Designing a minibinder for a DUF4376 domain-containing protein

The target is a DUF4376 domain-containing protein from Bacteroidota.

Target sequence: MAENYIQYADGYQKDNIVEQDIAKAISDIQFMDDEHGAFWVSVITDDENVIEVNKDLSLSVIFEEQETKYQAGDWKEVAELYKLLLLEKFDEIALRIN

Starting binder sequence: SAEEIAEEVLRELEELIRLLEEAGDEFSLSQARLAYEYYRENRGNRRSAPARVRRMLRYFERKLNDDEAEARELIQRIIRRLSQ

Predicted complex (target, then binder):
């Protein structure tokens, strides 16, 4: 089972996260200032697999050390992408974000 | 050795903290302190701790001011050491 963790926008970290933890991060980021409002989830397999999201819904997706920028349409889409990340469906994420 | 690498990373993170204190960059300082505390407690996890600290450092590196070039260079050195 791959290790995973979240770093919330305020810097707090939690290991072994579930979808509820992502819902909390989305709720919390609404109260951060625009310059520092980002959180990320990492799933560590042989490589680190990361999705970082900013308050403006811009994403940085980093698989195999390759960054893809993506603009999500809403926080529901963000939550869906993070659900796929926790399920280790990296190829499906890559197909959705081009 | 792995222990020698970890001790050097901790020393470099301490120096990074000092540079950021001198610069008055409160956001980056808080992030560097989190990275230091995490690594100090978790360096025994050879699989995931280096990756996590690298990610933490890259996150705030992008937000450094132009006049924080020394801190930026030190972050890159730490990242390289964590990639061994």

All structures and binding effects described here are computed predictions, and none has been measured.

The first step is Q31W, in the binder's second helix, where the glutamine hydrogen-bonds to target Q7. What happens when a large aromatic side chain takes its place?

Result: The edit is predicted to stabilize the complex, and Q31W joins the running best. The tryptophan rests against target Q7, A9 and W40, while binder R52 and R55 gain salt bridges to target E3 and E48. The broad ring probably buries enough surface to outweigh the lost hydrogen bond.

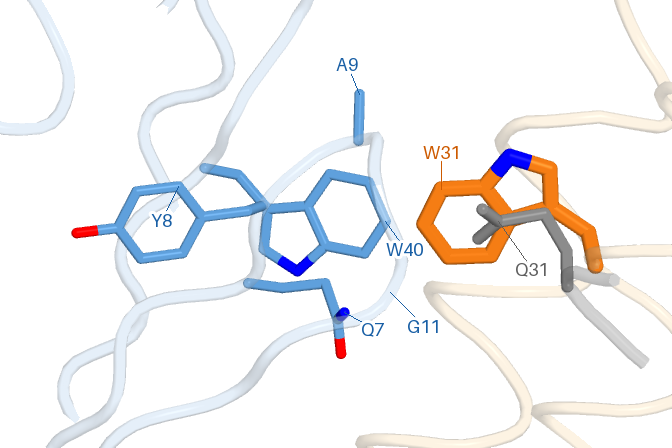
Binder edit Q31W near target Q7, A9 and W40, with the old side chain in gray, the new one in orange and target residues in blue. In every panel, a dashed line is a polar contact in that particular model; the text counts only contacts that most of the models share.

Binder W31 now spans target Q7, A9 and W40. How does W31I, a smaller, branched hydrophobic residue, compare?

Result: Predicted affinity falls sharply, so W31 stays. Isoleucine only grazes target Q7, and the newly gained salt bridges disappear. Hydrophobic character seems of little use here without the reach to cover the patch.

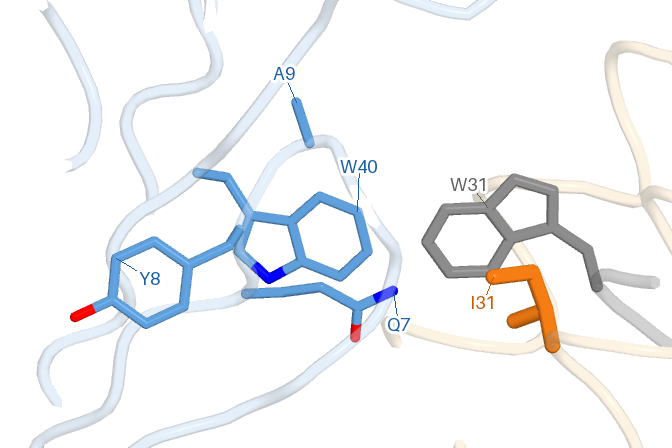
Binder edit W31I, shown with target Q7, A9 and W40.

What about W31N, which trades the same ring over target Q7, A9 and W40 for a short polar amide?

Result: This edit is predicted to destabilize the complex and is dropped. Asparagine hydrogen-bonds to target Q7, as the original glutamine did, but leaves A9 and W40. That bond may explain why it fares less poorly than isoleucine.

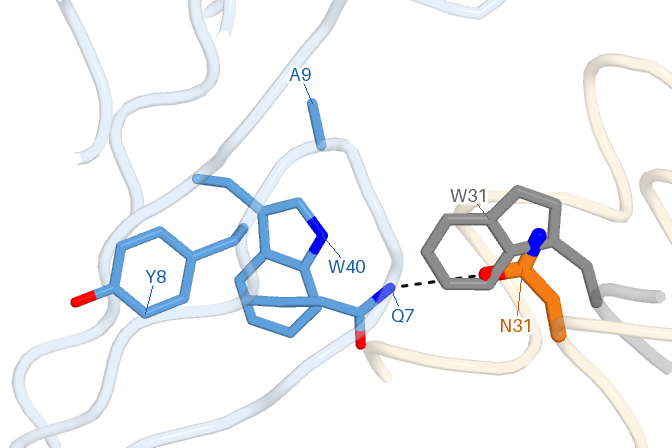
Binder edit W31N, shown with target Q7, A9 and W40.

In the binder's third helix, Y59 lies against target A38, W40 and E52 and hydrogen-bonds to the backbone of H36. What does Y59M, with its flexible nonpolar chain, do?

Result: Predicted affinity drops steeply, and the running best keeps Y59. Methionine still meets target W40 and E52 but loses A38 and the hydrogen bond. Binder W31 also loses contact with target Q7 and A9, which suggests that the tyrosine helps seat the wider interface.

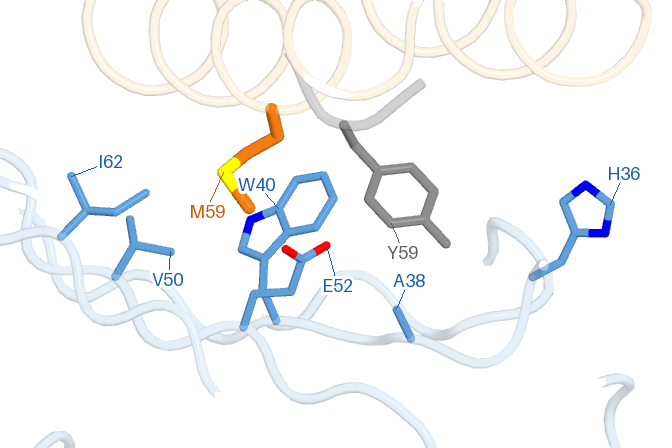
Binder edit Y59M, shown with target H36, A38, W40 and E52.

Binder R52, also in the third helix, forms salt bridges with target E3 and D15, leans on Y5 and hydrogen-bonds to Q13. How does the complex respond to R52W?

Result: The edit is predicted to destabilize it severely and is set aside. No reliable binding arrangement emerges, so there are no new contacts to read. A rigid, neutral ring presumably cannot replace a positive charge between acidic partners.

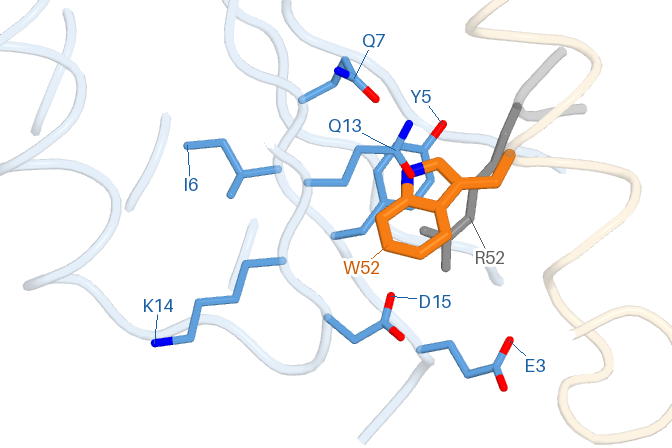
Binder edit R52W, shown with target E3, Y5, Q13 and D15.

Farther along that helix, binder R62 forms a salt bridge with target E52. What follows from R62N, which shortens the side chain and removes its charge?

Result: Predicted affinity is essentially unchanged, and the running best stays as it is. Asparagine makes no lasting contact with the target. The bridge apparently adds little, perhaps because water competes well for these charges.

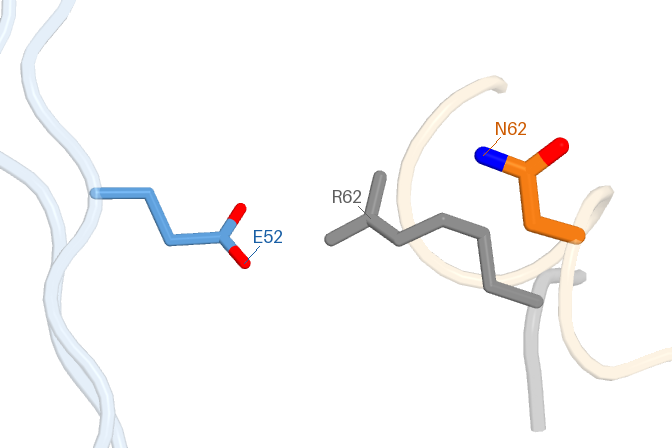
Binder edit R62N, shown with target E52.

Binder Y59 contacts target A38, W40 and E52, along with the H36 backbone. What comes of Y59T, which keeps a hydroxyl on a much shorter side chain?

Result: A large fall in affinity is predicted, so the tyrosine remains. The binder can no longer be placed on the target with confidence. Threonine likely holds its hydroxyl too close to the helix to reach H36, and it has no ring to lay against W40.

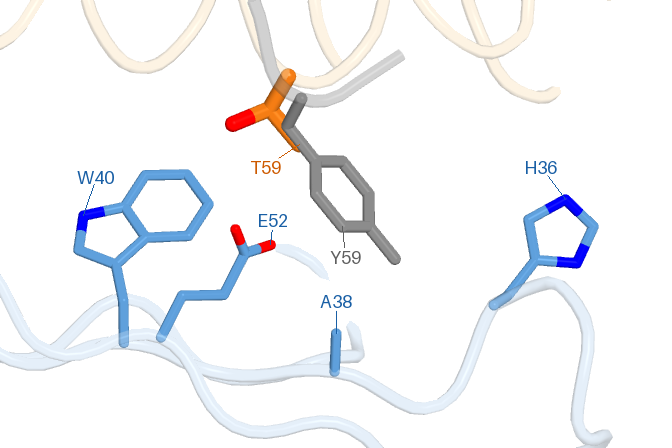
Binder edit Y59T, shown with target H36, A38, W40 and E52.

Binder R52 engages target E3, Y5, Q13 and D15. Where does R52Q lead, given that glutamine can hydrogen-bond but is shorter and neutral?

Result: This edit is predicted to destabilize the complex greatly and is not kept. Again the binding arrangement is uncertain. With both a bulky and a polar replacement faring so poorly, arginine's combination of charge and reach looks important.

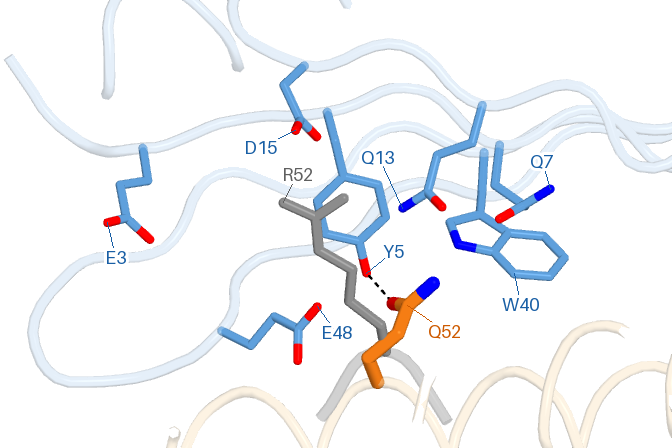
Binder edit R52Q, shown with target E3, Y5, Q13 and D15.

Back in the second helix, binder W31 covers target Q7, A9 and W40. How does the long, pliable side chain of W31M fare?

Result: Predicted affinity falls, and W31 is retained. Methionine merely brushes target Q7 and G11. None of the other residues tried here engages A9 and W40, so the wide, flat ring is the likely source of tryptophan's advantage.

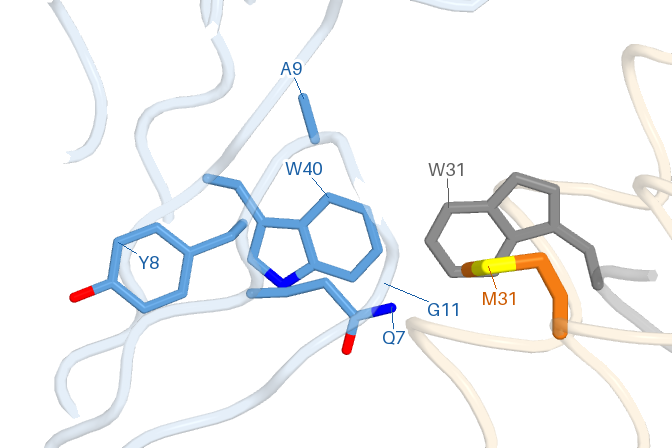
Binder edit W31M, shown with target Q7, A9, G11 and W40.

Next door, binder S30 has no lasting contact with the target. What is the effect of S30F, which puts a phenyl ring there?

Result: The edit is predicted to stabilize the complex strongly, and S30F is carried forward. Phenylalanine settles against target D10 and G11, and binder R47 picks up contact with target I44. Because glycine has no side chain, G11 probably offers open backbone for the ring to cover, extending the patch beside binder W31.

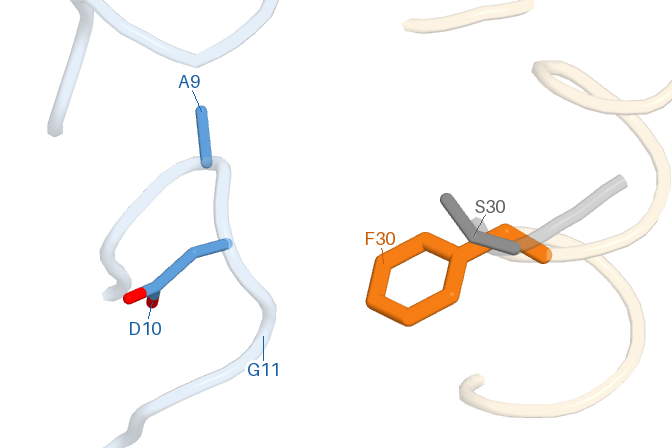
Binder edit S30F, shown with target A9, D10 and G11.

In this running best, binder Y59 sits against target W40 and E52. What does the compact, nonpolar valine of Y59V make of that site?

Result: Predicted affinity falls a long way, and Y59 stays. Valine touches only target W40. Methionine, threonine and valine all lack the aromatic ring and its distant hydroxyl, so these steps cannot say which feature matters more.

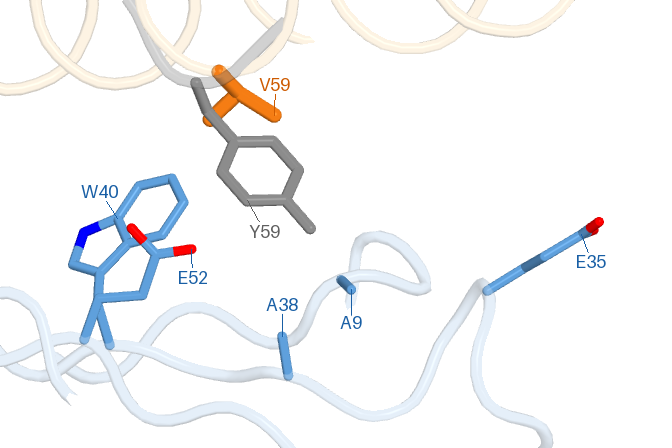
Binder edit Y59V, shown with target A38, W40 and E52.

Early in the third helix, binder A51 rests against target E48. What happens with the larger side chain of A51L?

Result: Predicted affinity rises, and A51L enters the running best. Leucine makes only light contact with target I44, D47 and E48, which hardly explains the gain. Binder R54 acquires salt bridges to target D47 and E65, while binder R47 leaves I44, so the benefit may come from a local rearrangement.

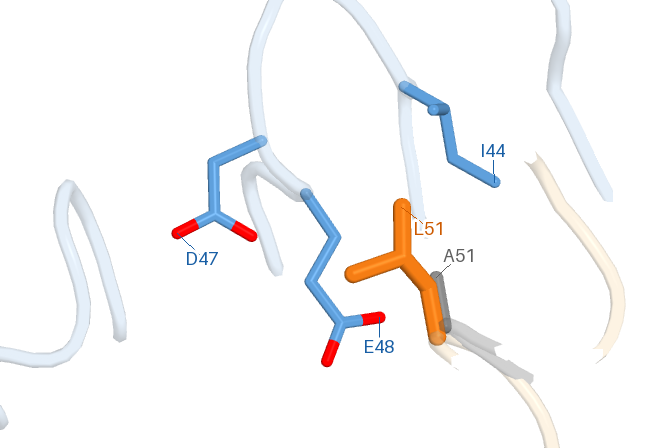
Binder edit A51L, shown with target I44, D47 and E48.

In the second helix, binder F27 lies against target H36. How does the small, polar serine of F27S compare?

Result: The edit is predicted to destabilize the complex, so F27 is kept. Serine makes no lasting target contact, and binder R54 and R55 lose their contacts with target D47 and V50, respectively. The phenyl ring against the histidine probably helps hold this end of the interface.

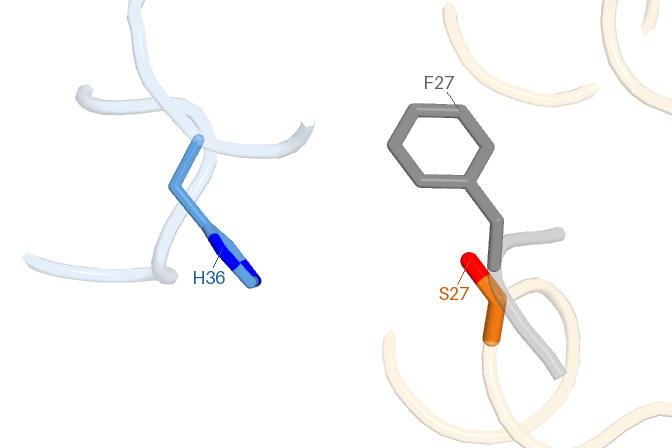
Binder edit F27S, shown with target H36.

Binder R55, in the third helix, stretches across target W40, E48, V50 and I62, forming a salt bridge with E48. What does the neutral R55Q do?

Result: Predicted affinity holds about level, and the edit is not adopted. Glutamine keeps contact with target W40 and V50 and hydrogen-bonds to E52. Binder R62 and K63 also gain polar contacts with target E67 and the E35 backbone. These may offset the lost bridge, so charge seems optional at this position.

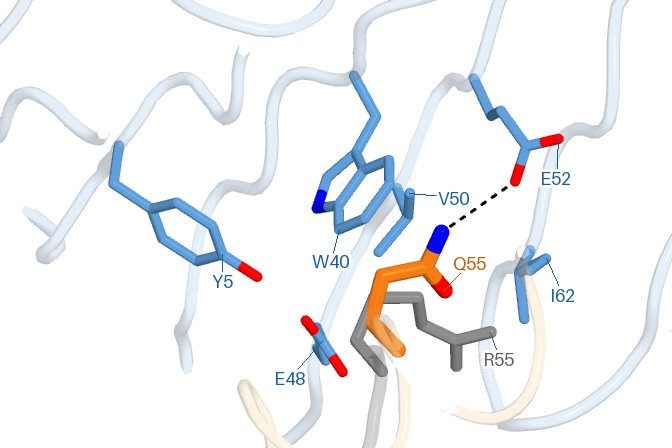
Binder edit R55Q, shown with target W40, E48, V50, E52 and I62.

Binder Y38, in the second helix, only skims target Q13. What changes with the long, charged side chain of Y38R?

Result: The edit is predicted to leave stability about the same, and Y38 remains. Arginine lies against target Q13 and hydrogen-bonds to it. The new bond may do no more than repay the cost of displacing water and ordering a flexible chain.

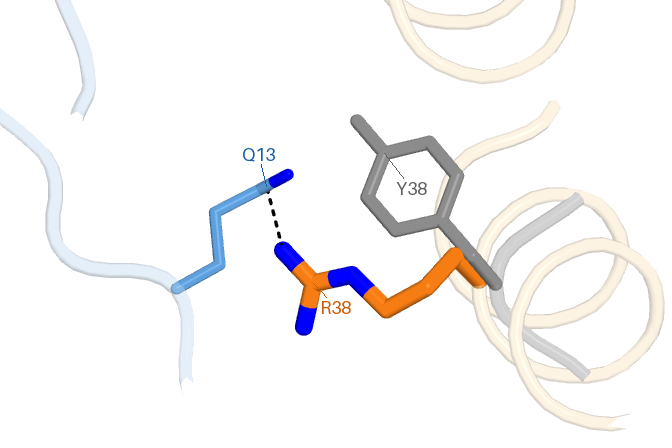
Binder edit Y38R, shown with target Q13.

Toward the end of the third helix, binder K63 lightly touches target E35. What does trimming it with K63A do?

Result: No appreciable change in affinity is predicted, and the running best is unaltered. Alanine has no stable target contact, and binder R55 loses its contact with target V50. The lysine appears to contribute little, in keeping with its glancing contact.

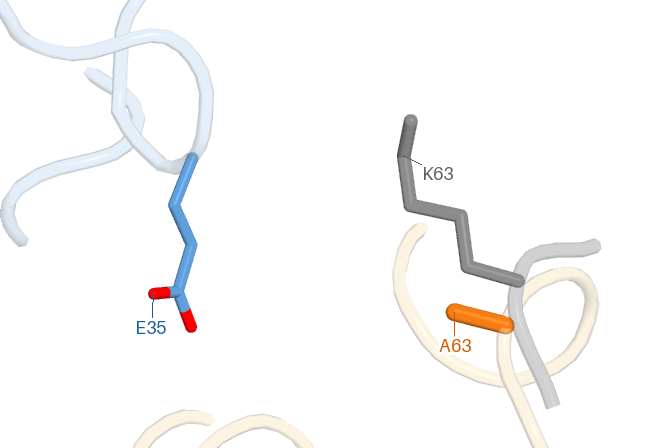
Binder edit K63A, shown with target E35.

Binder L51 sits in light contact with target I44, D47 and E48. How does the aromatic ring of L51F fare there?

Result: Predicted affinity stays much the same, so L51 is retained. Phenylalanine presses more fully against those residues, but binder R54 loses its salt bridge to target D47. The effects may cancel, or this largely acidic patch may offer little reward for extra nonpolar surface.

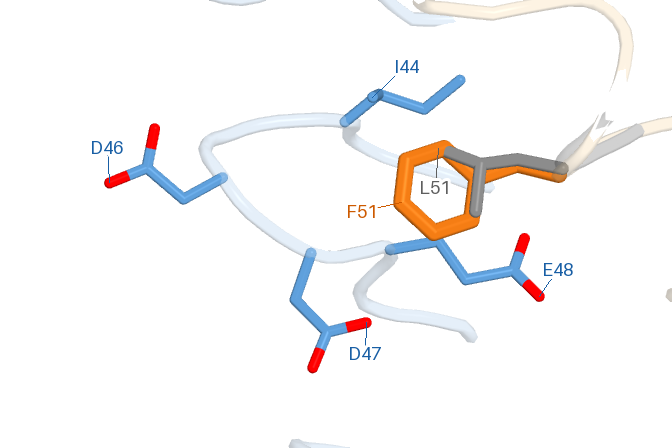
Binder edit L51F, shown with target I44, D47 and E48.

The best design overall carries S30F, Q31W and A51L. Its interface is modelled with confidence, and its predicted affinity is far higher than that of the starting binder.

Final binder sequence: SAEEIAEEVLRELEELIRLLEEAGDEFSLFWARLAYEYYRENRGNRRSAPLRVRRMLRYFERKLNDDEAEARELIQRIIRRLSQ

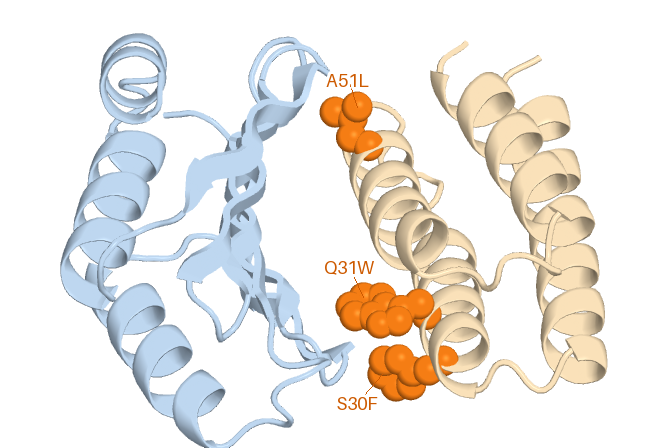
The whole final complex, with the target in pale blue, the binder in pale orange and the side chains that differ from the start as orange spheres.

What, then, does this target want from a binder? The predictions favor aromatic side chains on the binder's second helix: phenylalanine at 27 against target H36, phenylalanine at 30 over D10 and G11, and tryptophan at 31 across Q7, A9 and W40. On the third helix, they favor arginine at 52 to pair with target E3 and D15, and tyrosine at 59 against A38, W40 and E52. At binder position 51, leucine is preferred to alanine, and phenylalanine does about as well as leucine.

Binder positions 38, 55, 62 and 63 each tolerate the replacement tried, so an individual salt bridge or hydrogen bond is not always worth pursuing. The predictions argue against smaller, nonaromatic side chains at binder positions 27, 30, 31 and 59, even hydrophobic ones at 31 and 59, and against neutral replacements for binder R52.